The target was tRNA (N6-threonylcarbamoyladenosine(37)-N6)-methyltransferase TrmO, possibly a single domain of it, with the sequence: MEIQLRPIGKVISPVKYPASKVKWSEIISTIEIDPQWEEGLEGVEYFSHLIVLYWFHLAGEKPLLKVHPRGDPSRPLRGVFSTRAPVRPNRIGVTVVKLLRRNGNRLEVQGLDAFDGTPVLDIKPYFPMEEDDGEAPPWVRGG

The starting binder was a nanobody of 113 residues, numbered sequentially rather than by an antibody scheme: DVQLVESGGGLVQPGGSLRLSCAASESDFSSYRMAWYRQGPGEQRELVAVILTTGSTSYADSVKGRFTISRDNAKNMVYLLMSNLRPEDTAVYYCNRGGLEPWGQGTQVTVSS

Backbone model:
């Protein structure tokens, strides 16, 4: 059985192209939700943070199962599912963003690492956890 | 730059009432949701009440029915009316744009006999 996704909106961002020096944590973008889905935004403003699911529309369509972390060929290959690399079987991006404000079908957010024109697939509230004792290997943080 | 100045705190007996005020130097104040947070001794800051741009409100369970958040967009003011105060309400209270920088200095509320 085939799974079909529909975009619910798009990203409006000052970042239009891949660039190696973008500080995504400082980028302010707008998520524009298609008017037919606007009613689904009721209540989102109560949350300080949202989870945004988006499509890597500019990534190559042929998936990779192993990638170099951060696109750096000097790093060992890792399985794509142990990375967030865009060239993957389903080109879904995921980012937690800070919700700054809402105006109708538009959400102003901070920290969305998606280029201008990126299709948005879904939005979910971010639920902070009482405990966060997760661990990651050193190469996720820089090494 | 946004400035947030909380006032109206003080010492009050259990069962008493206080009204906190927050003056915001925000030119687009009416486009932001506003909230009150509190931080007790040795505790993390917790959300107390939220008021949306539509006027809709939400409250922490611990204060529901006792606290009322309101706003005056013409004056760039946010208020927290606290009634039936309990010793566990003792904290520094902060107003804020729903978790965004900056934070004000807060105002101390002490509920003690």
């Amino acid at each position: 059985m085939e799974i079909q996704l529909r975009p619910i909106g798009k990203v409006i961002s000052p970042v239009k192209y891949p660039a190696s020096k973008v500080k995504w944590s400082e980028i302010i973008s707008t998520i524009e939700i298609d008017p037919q889905w606007e009613e689904g935004l009721e209540g989102v403003e109560y949350f300080s943070h949202l989870i945004v699911l988006y499509w890597f529309h500019l990534a190559g369509e042929k998936p990779l199962l192993k990638v170099h972390p951060r696109g750096d060929p000097s790093r060992p290959l890792r399985g794509v599912f142990s990375t967030r690399a865009p060239v993957r079987p389903n080109r879904i991006g995921v980012t937690v963003v800070k919700l700054l404000r809402r105006n109708g079908n538009r959400l102003e957010v901070q920290g969305l690492d998606a280029f201008d024109g990126t299709p948005v697939l879904d939005i979910k509230p971010y639920f902070p956890m009482e405990e966060d004792d997760g661990e990651a290997p050193p190469w996720v943080r820089g090494g | 730059d946004v400035q947030l100045v909380e006032s109206g705190g003080g010492l009050v007996q259990p069962g008493g009432s206080l009204r906190l005020s927050c003056a915001a130097s925000e030119s687009d104040f009416s486009s932001y949701r506003m909230a009150w947070y509190r931080q007790g001794p040795g505790e993390q800051r917790e959300l107390v009440a939220v008021i949306l741009t539509t006027g809709s409100t939400s409250y922490a369970d611990s204060v529901k029915g006792r606290f009322t958040i309101s706003r005056d967009n013409a004056k760039n003011m946010v208020y927290l009316l606290m009634s039936n105060l309990r010793p566990e309400d003792t904290a520094v209270y902060y107003c804020n744009r729903g978790g965004l920088e900056p934070w004000g200095q807060g105002t101390q509320v002490t509920v003690s006999s």

The site on the target comprised helical E45 and Y46, loop residues F47 and S48, and a strand from K98 to N103. In the binder's CDR1, D28, S31 and Y32 gathered around target R101, while R33 hydrogen-bonded to the backbone of target E45, F47, L99 and L100. CDR2 covered target E45 and Y46, and CDR3 met the strand. All structures and outcomes described here are model predictions, untested by experiment. Every change was made in the binder, and each design was compared with the best one so far, termed the reference.

The first design carried S58A+G99A. S58 had rested against target Y46, and G99 had grazed target K98. Owing to this pair, the predicted complex weakened severely, and the binder could not be placed reliably. Losing a hydroxyl or adding a methyl where glycine had left room could have been responsible.

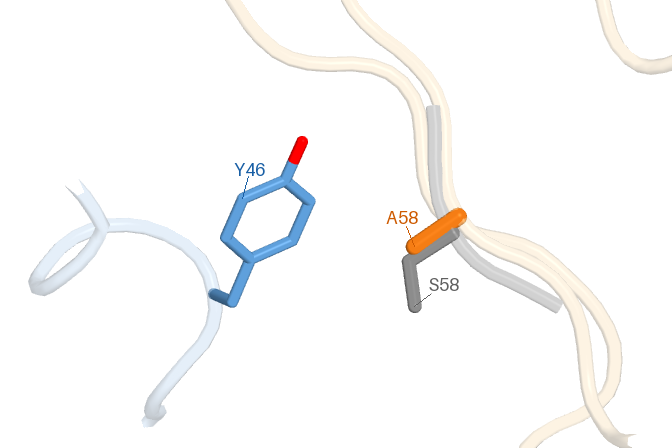
S58A beside target Y46, with the old side chain in gray, the new one in orange and the target in blue. The close-ups each come from a single predicted structure, whose polar contacts are dashed; only those that persist from model to model count as bonds in the text.

T53H+G99D altered two residues at the margins of target E45 and K98, respectively. Predicted affinity worsened greatly, and no dependable binding mode emerged. An aspartate might have paired with the lysine, but any such benefit was apparently outweighed by the bulky histidine or the loss of glycine.

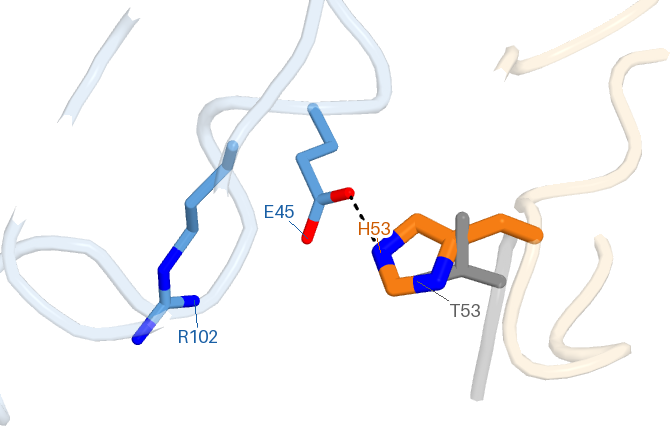
T53H with target E45 and R102.

D28E+S31L changed two partners of target R101, which had formed a salt bridge with D28 and a hydrogen bond with S31. It would seem that the pair left predicted affinity higher, and this design became the reference. E28 kept the salt bridge, while L31 lay against target R101 and N103 and made a backbone-to-backbone hydrogen bond with target R102. Binder T53 also gained packing and a hydrogen bond with target E45. Leucine may have suited the aliphatic stem of the arginine, although neither change was tested alone.

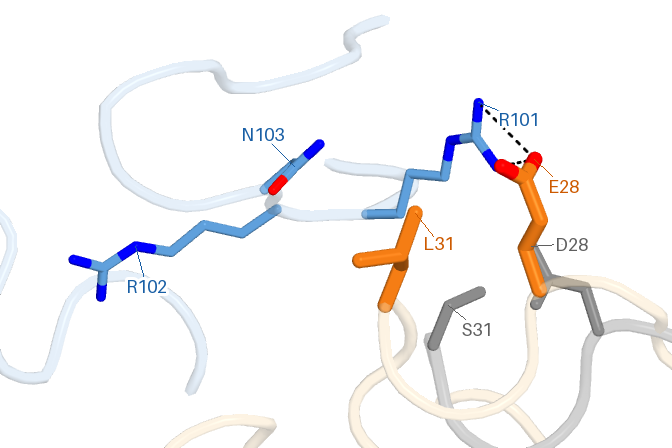
S31L+D28E with target R101, R102 and N103.

In L52P+L100I, the replaced leucines had contacted target E45 and Y46 (from position 52) and target K98 and L100 (from position 100). With these changes the modelled complex became far weaker and lost any well-defined arrangement. Proline, which restricts the backbone and lacks an amide hydrogen, was the likelier cause.

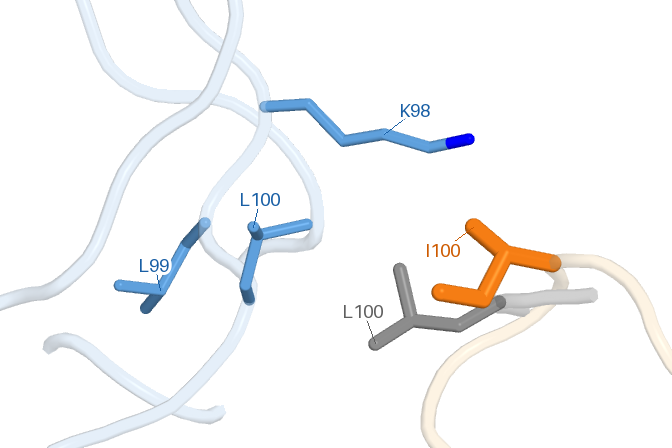
L100I, laid onto the reference pose, with target K98, L99 and L100.

L31Q+R33M replaced the leucine on target R101 and N103 and the arginine bonded to the backbone of target E45 and L99. Predicted affinity fell sharply, leaving the binder's position uncertain. Methionine cannot donate hydrogen bonds to carbonyls as arginine does, and the more polar glutamine may have added to the cost.

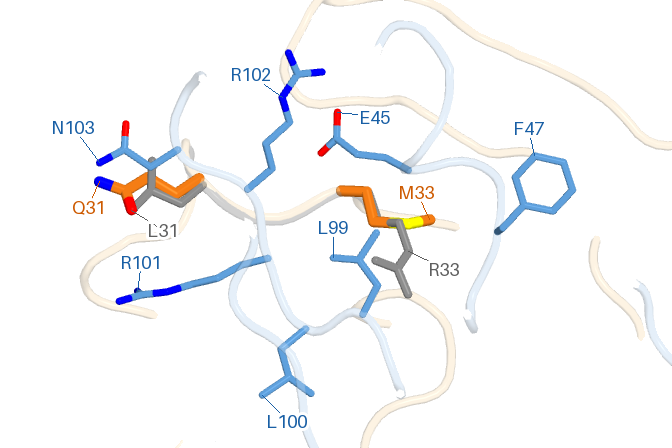
R33M+L31Q, laid onto the reference pose, with target E45, F47 and L99 to N103.

T53I+L100M involved the threonine hydrogen-bonded to target E45 and the leucine against target K98 and L100. The pair appeared to leave predicted affinity much lower, with no trustworthy geometry. Isoleucine lacks threonine's hydroxyl, which may have mattered beside a glutamate, but the flexible methionine could not be excluded.

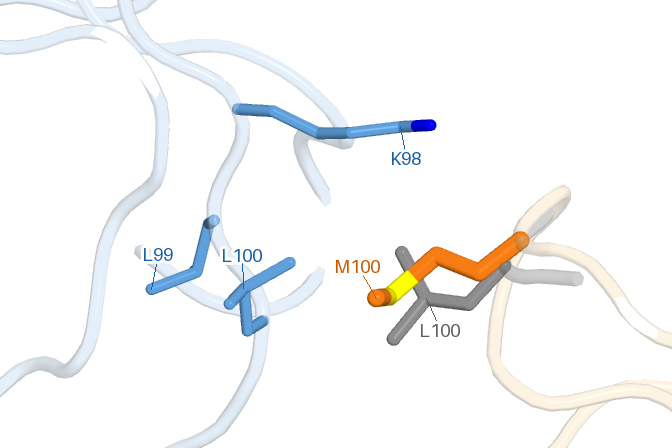
L100M, laid onto the reference pose, with target K98, L99 and L100.

E28V+S58T changed the salt-bridge partner of target R101 and the serine against target Y46. As a result the predicted complex weakened markedly, and its structure could not be settled. Valine necessarily gave up the charge pair, and a branched threonine may also have crowded the tyrosine.

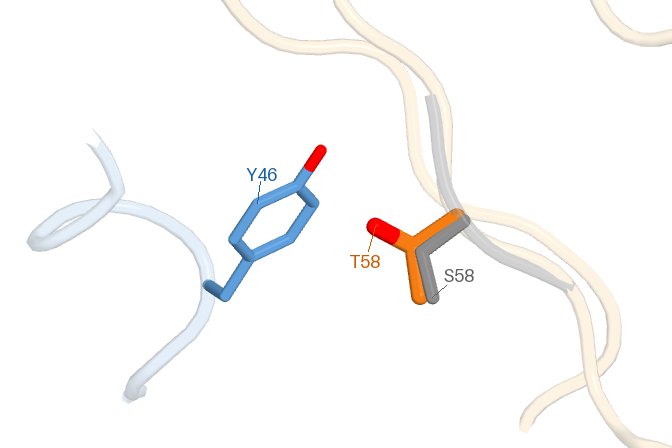
S58T, laid onto the reference pose, with target Y46.

R33K+G99R exchanged the arginine bonded to the target backbone and the glycine near target K98. Computed affinity worsened greatly, without a credible docking. Lysine kept the charge but not the planar group that bridges several carbonyls, while R99 may have brought a like charge toward the target lysine.

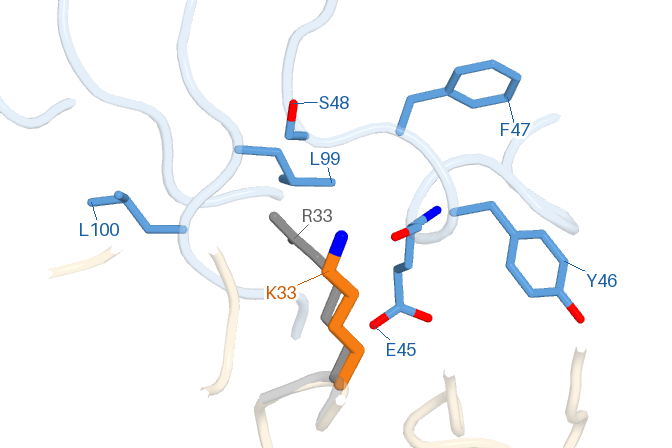
R33K, laid onto the reference pose, with target E45 to S48, L99 and L100.

S56L+L100I combined a change at the edge of target Y46 with one against target K98 and L100. Predicted affinity seemed to stay about where it was, and the reference was retained. L56 reached target E42, I100 packed only against target L100, and the backbone of binder G99 gained a hydrogen bond to target K98. Isoleucine was thus tolerated in this setting, strengthening the suspicion of proline in L52P+L100I.

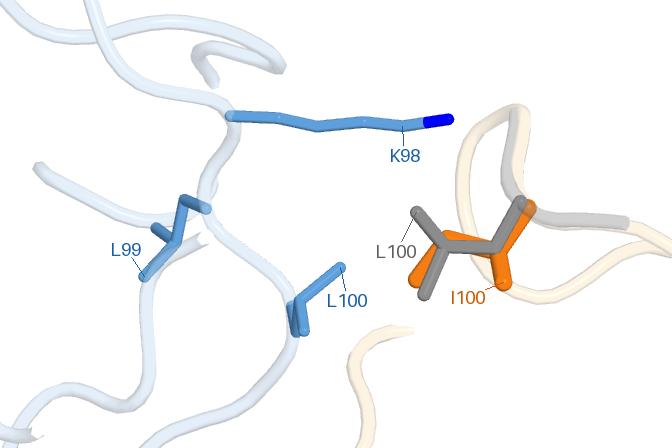
L100I with target K98, L99 and L100.

L31E+G99S again changed the leucine on target R101 and N103 and the glycine beside target K98. The modelled complex was greatly weakened and had no convincing orientation. Nearby positive charges evidently did not rescue the glutamate-bearing design. Every replacement of G99 had fared poorly, suggesting a need for glycine's small size or flexibility, though each came with a second change.

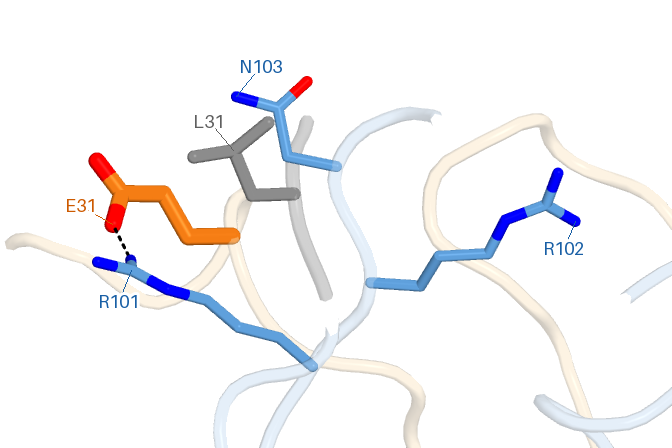
L31E with target R101, R102 and N103.

In T54E+T57A, T54 had been in slight contact with target E45 and R102, and the backbone of T57 had bonded to target Y46. Predicted affinity dropped steeply, and the placement was unreliable. Alanine could in principle keep a backbone bond, so repulsion between E54 and target E45 was one plausible explanation.

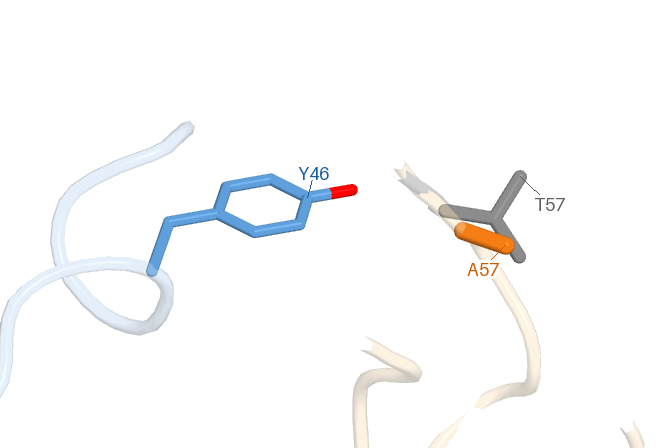
T57A with target Y46.

L31E+L52I altered the leucines facing the target's R101 and N103 and its E45 and Y46, respectively. These changes seemed to leave predicted affinity far lower, with the binding mode unresolved. L31E had now featured in two such losses, so the conservative isoleucine could not be judged separately.

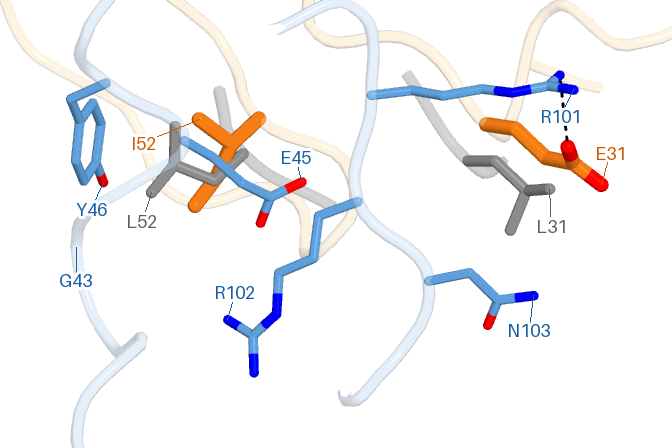
L31E+L52I with target G43, E45, Y46 and R101 to N103.

R33K+L52K put lysines in place of the backbone-binding arginine and the leucine over target E45 and Y46. Owing to the pair, the predicted complex weakened drastically and could not be assembled with any certainty. Positive charge near target E45 apparently could not substitute for arginine's hydrogen bonds or leucine's nonpolar surface.

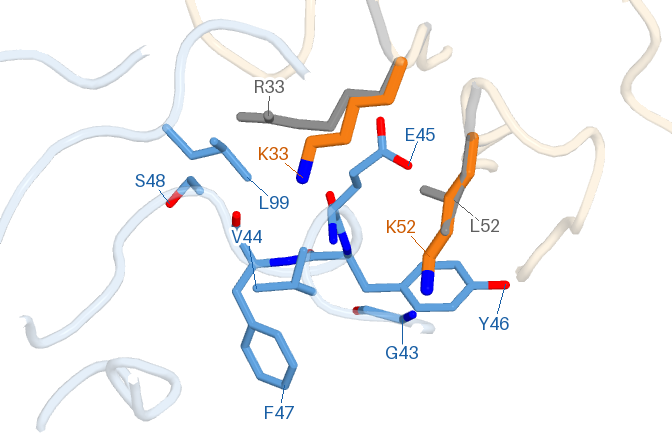
R33K+L52K, laid onto the reference pose, with target G43 to S48 and L99.

L52V+G98F changed that same leucine and a glycine that had scarcely reached target S48. Predicted affinity improved, making this the new reference. V52 preserved the contacts with target E45 and Y46, and F98 settled against target Y46 and S48. Binder R33 regained its bond to the backbone of target F47, and T53 added a backbone hydrogen bond to target E45. The ring probably filled vacant space, perhaps helped by the smaller valine, but their contributions were not separated.

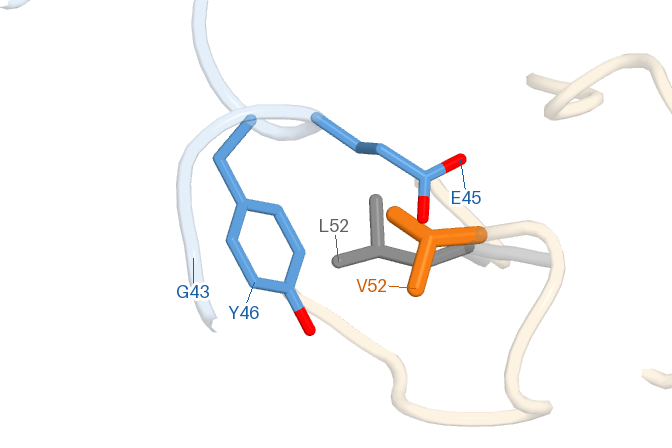
L52V with target G43, E45 and Y46.

Y32T+S56N replaced the tyrosine lying on target L100 and R101 and the serine skirting target Y46. It would seem that this left predicted affinity much lower. T32 hardly reached either former partner, and N56 remained peripheral. Binder E26 gained a salt bridge to target R101, but like charges approached between binder E28 and target E108, and between binder R97 and target R101. Loss of the aromatic surface was the likeliest cause.

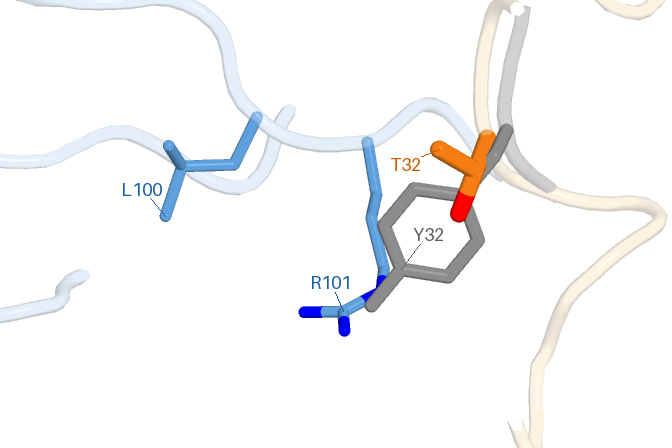
Y32T with target L100 and R101.

T57F+S58A changed two neighbors of target Y46, one bonded through its backbone and the other packed against it. With this pair the predicted complex strengthened, and the design became the reference. F57 and A58 kept those same interactions, so the contacts did not explain the gain. The tolerance of A58 here pointed toward G99A as the liability in the first design, although the background had changed.

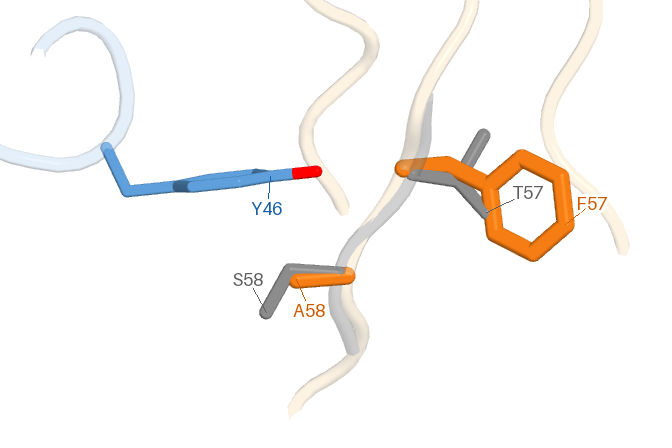
S58A+T57F with target Y46.

L31K+Y32E introduced charges where leucine had covered target R101 and N103 and tyrosine had covered target L100 and R101. Predicted affinity worsened severely, and no reliable complex was obtained. Removing two packing side chains, and placing a lysine by the target's arginines, probably undermined this patch.

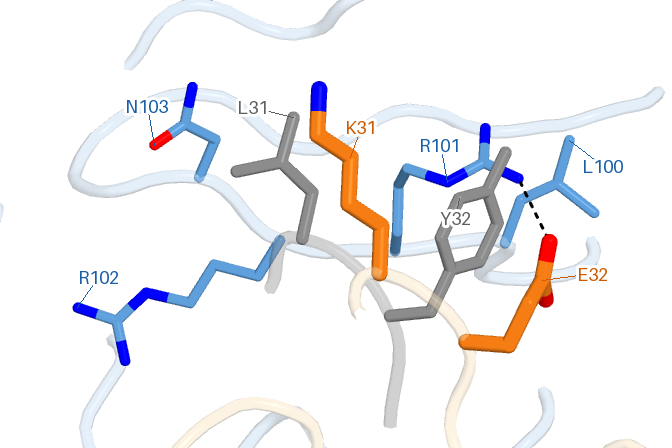
L31K+Y32E with target L100 to N103.

The best design overall carried D28E+S31L+L52V+T57F+S58A+G98F. It was predicted to bind far better than the starting nanobody, with a confidently modelled interface, and its sequence was: DVQLVESGGGLVQPGGSLRLSCAASESEFSLYRMAWYRQGPGEQRELVAVIVTTGSFAYADSVKGRFTISRDNAKNMVYLLMSNLRPEDTAVYYCNRFGLEPWGQGTQVTVSS

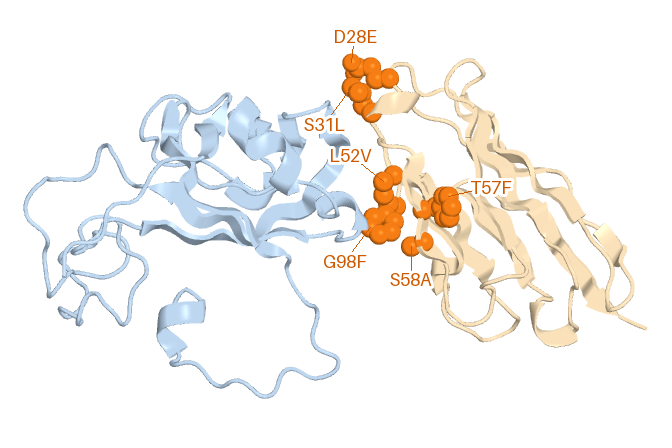
The final complex, with the target in pale blue, the binder in pale orange and the side chains that differ from the start as orange spheres.

Although paired changes limited the conclusions about single residues, the predictions favored a consistent binder surface. Around target R101, they favored an acid at position 28, a nonpolar leucine at 31 and an aromatic tyrosine at 32. At position 33 they favored arginine, bonded to the backbone of target E45, F47 and L99. Target Y46 was best surrounded by nonpolar V50, V52, A58 and F98, with a backbone bond from F57, while T53 supplied hydrogen bonds to target E45. Against the target strand, the preference was for glycine at binder position 99 and leucine, or possibly isoleucine, at 100. The predictions argued against polar or charged residues at 31, a small or acidic residue at 32, proline or lysine at 52, glutamate at 54, and any of the replacements tried for R33, T53 or G99.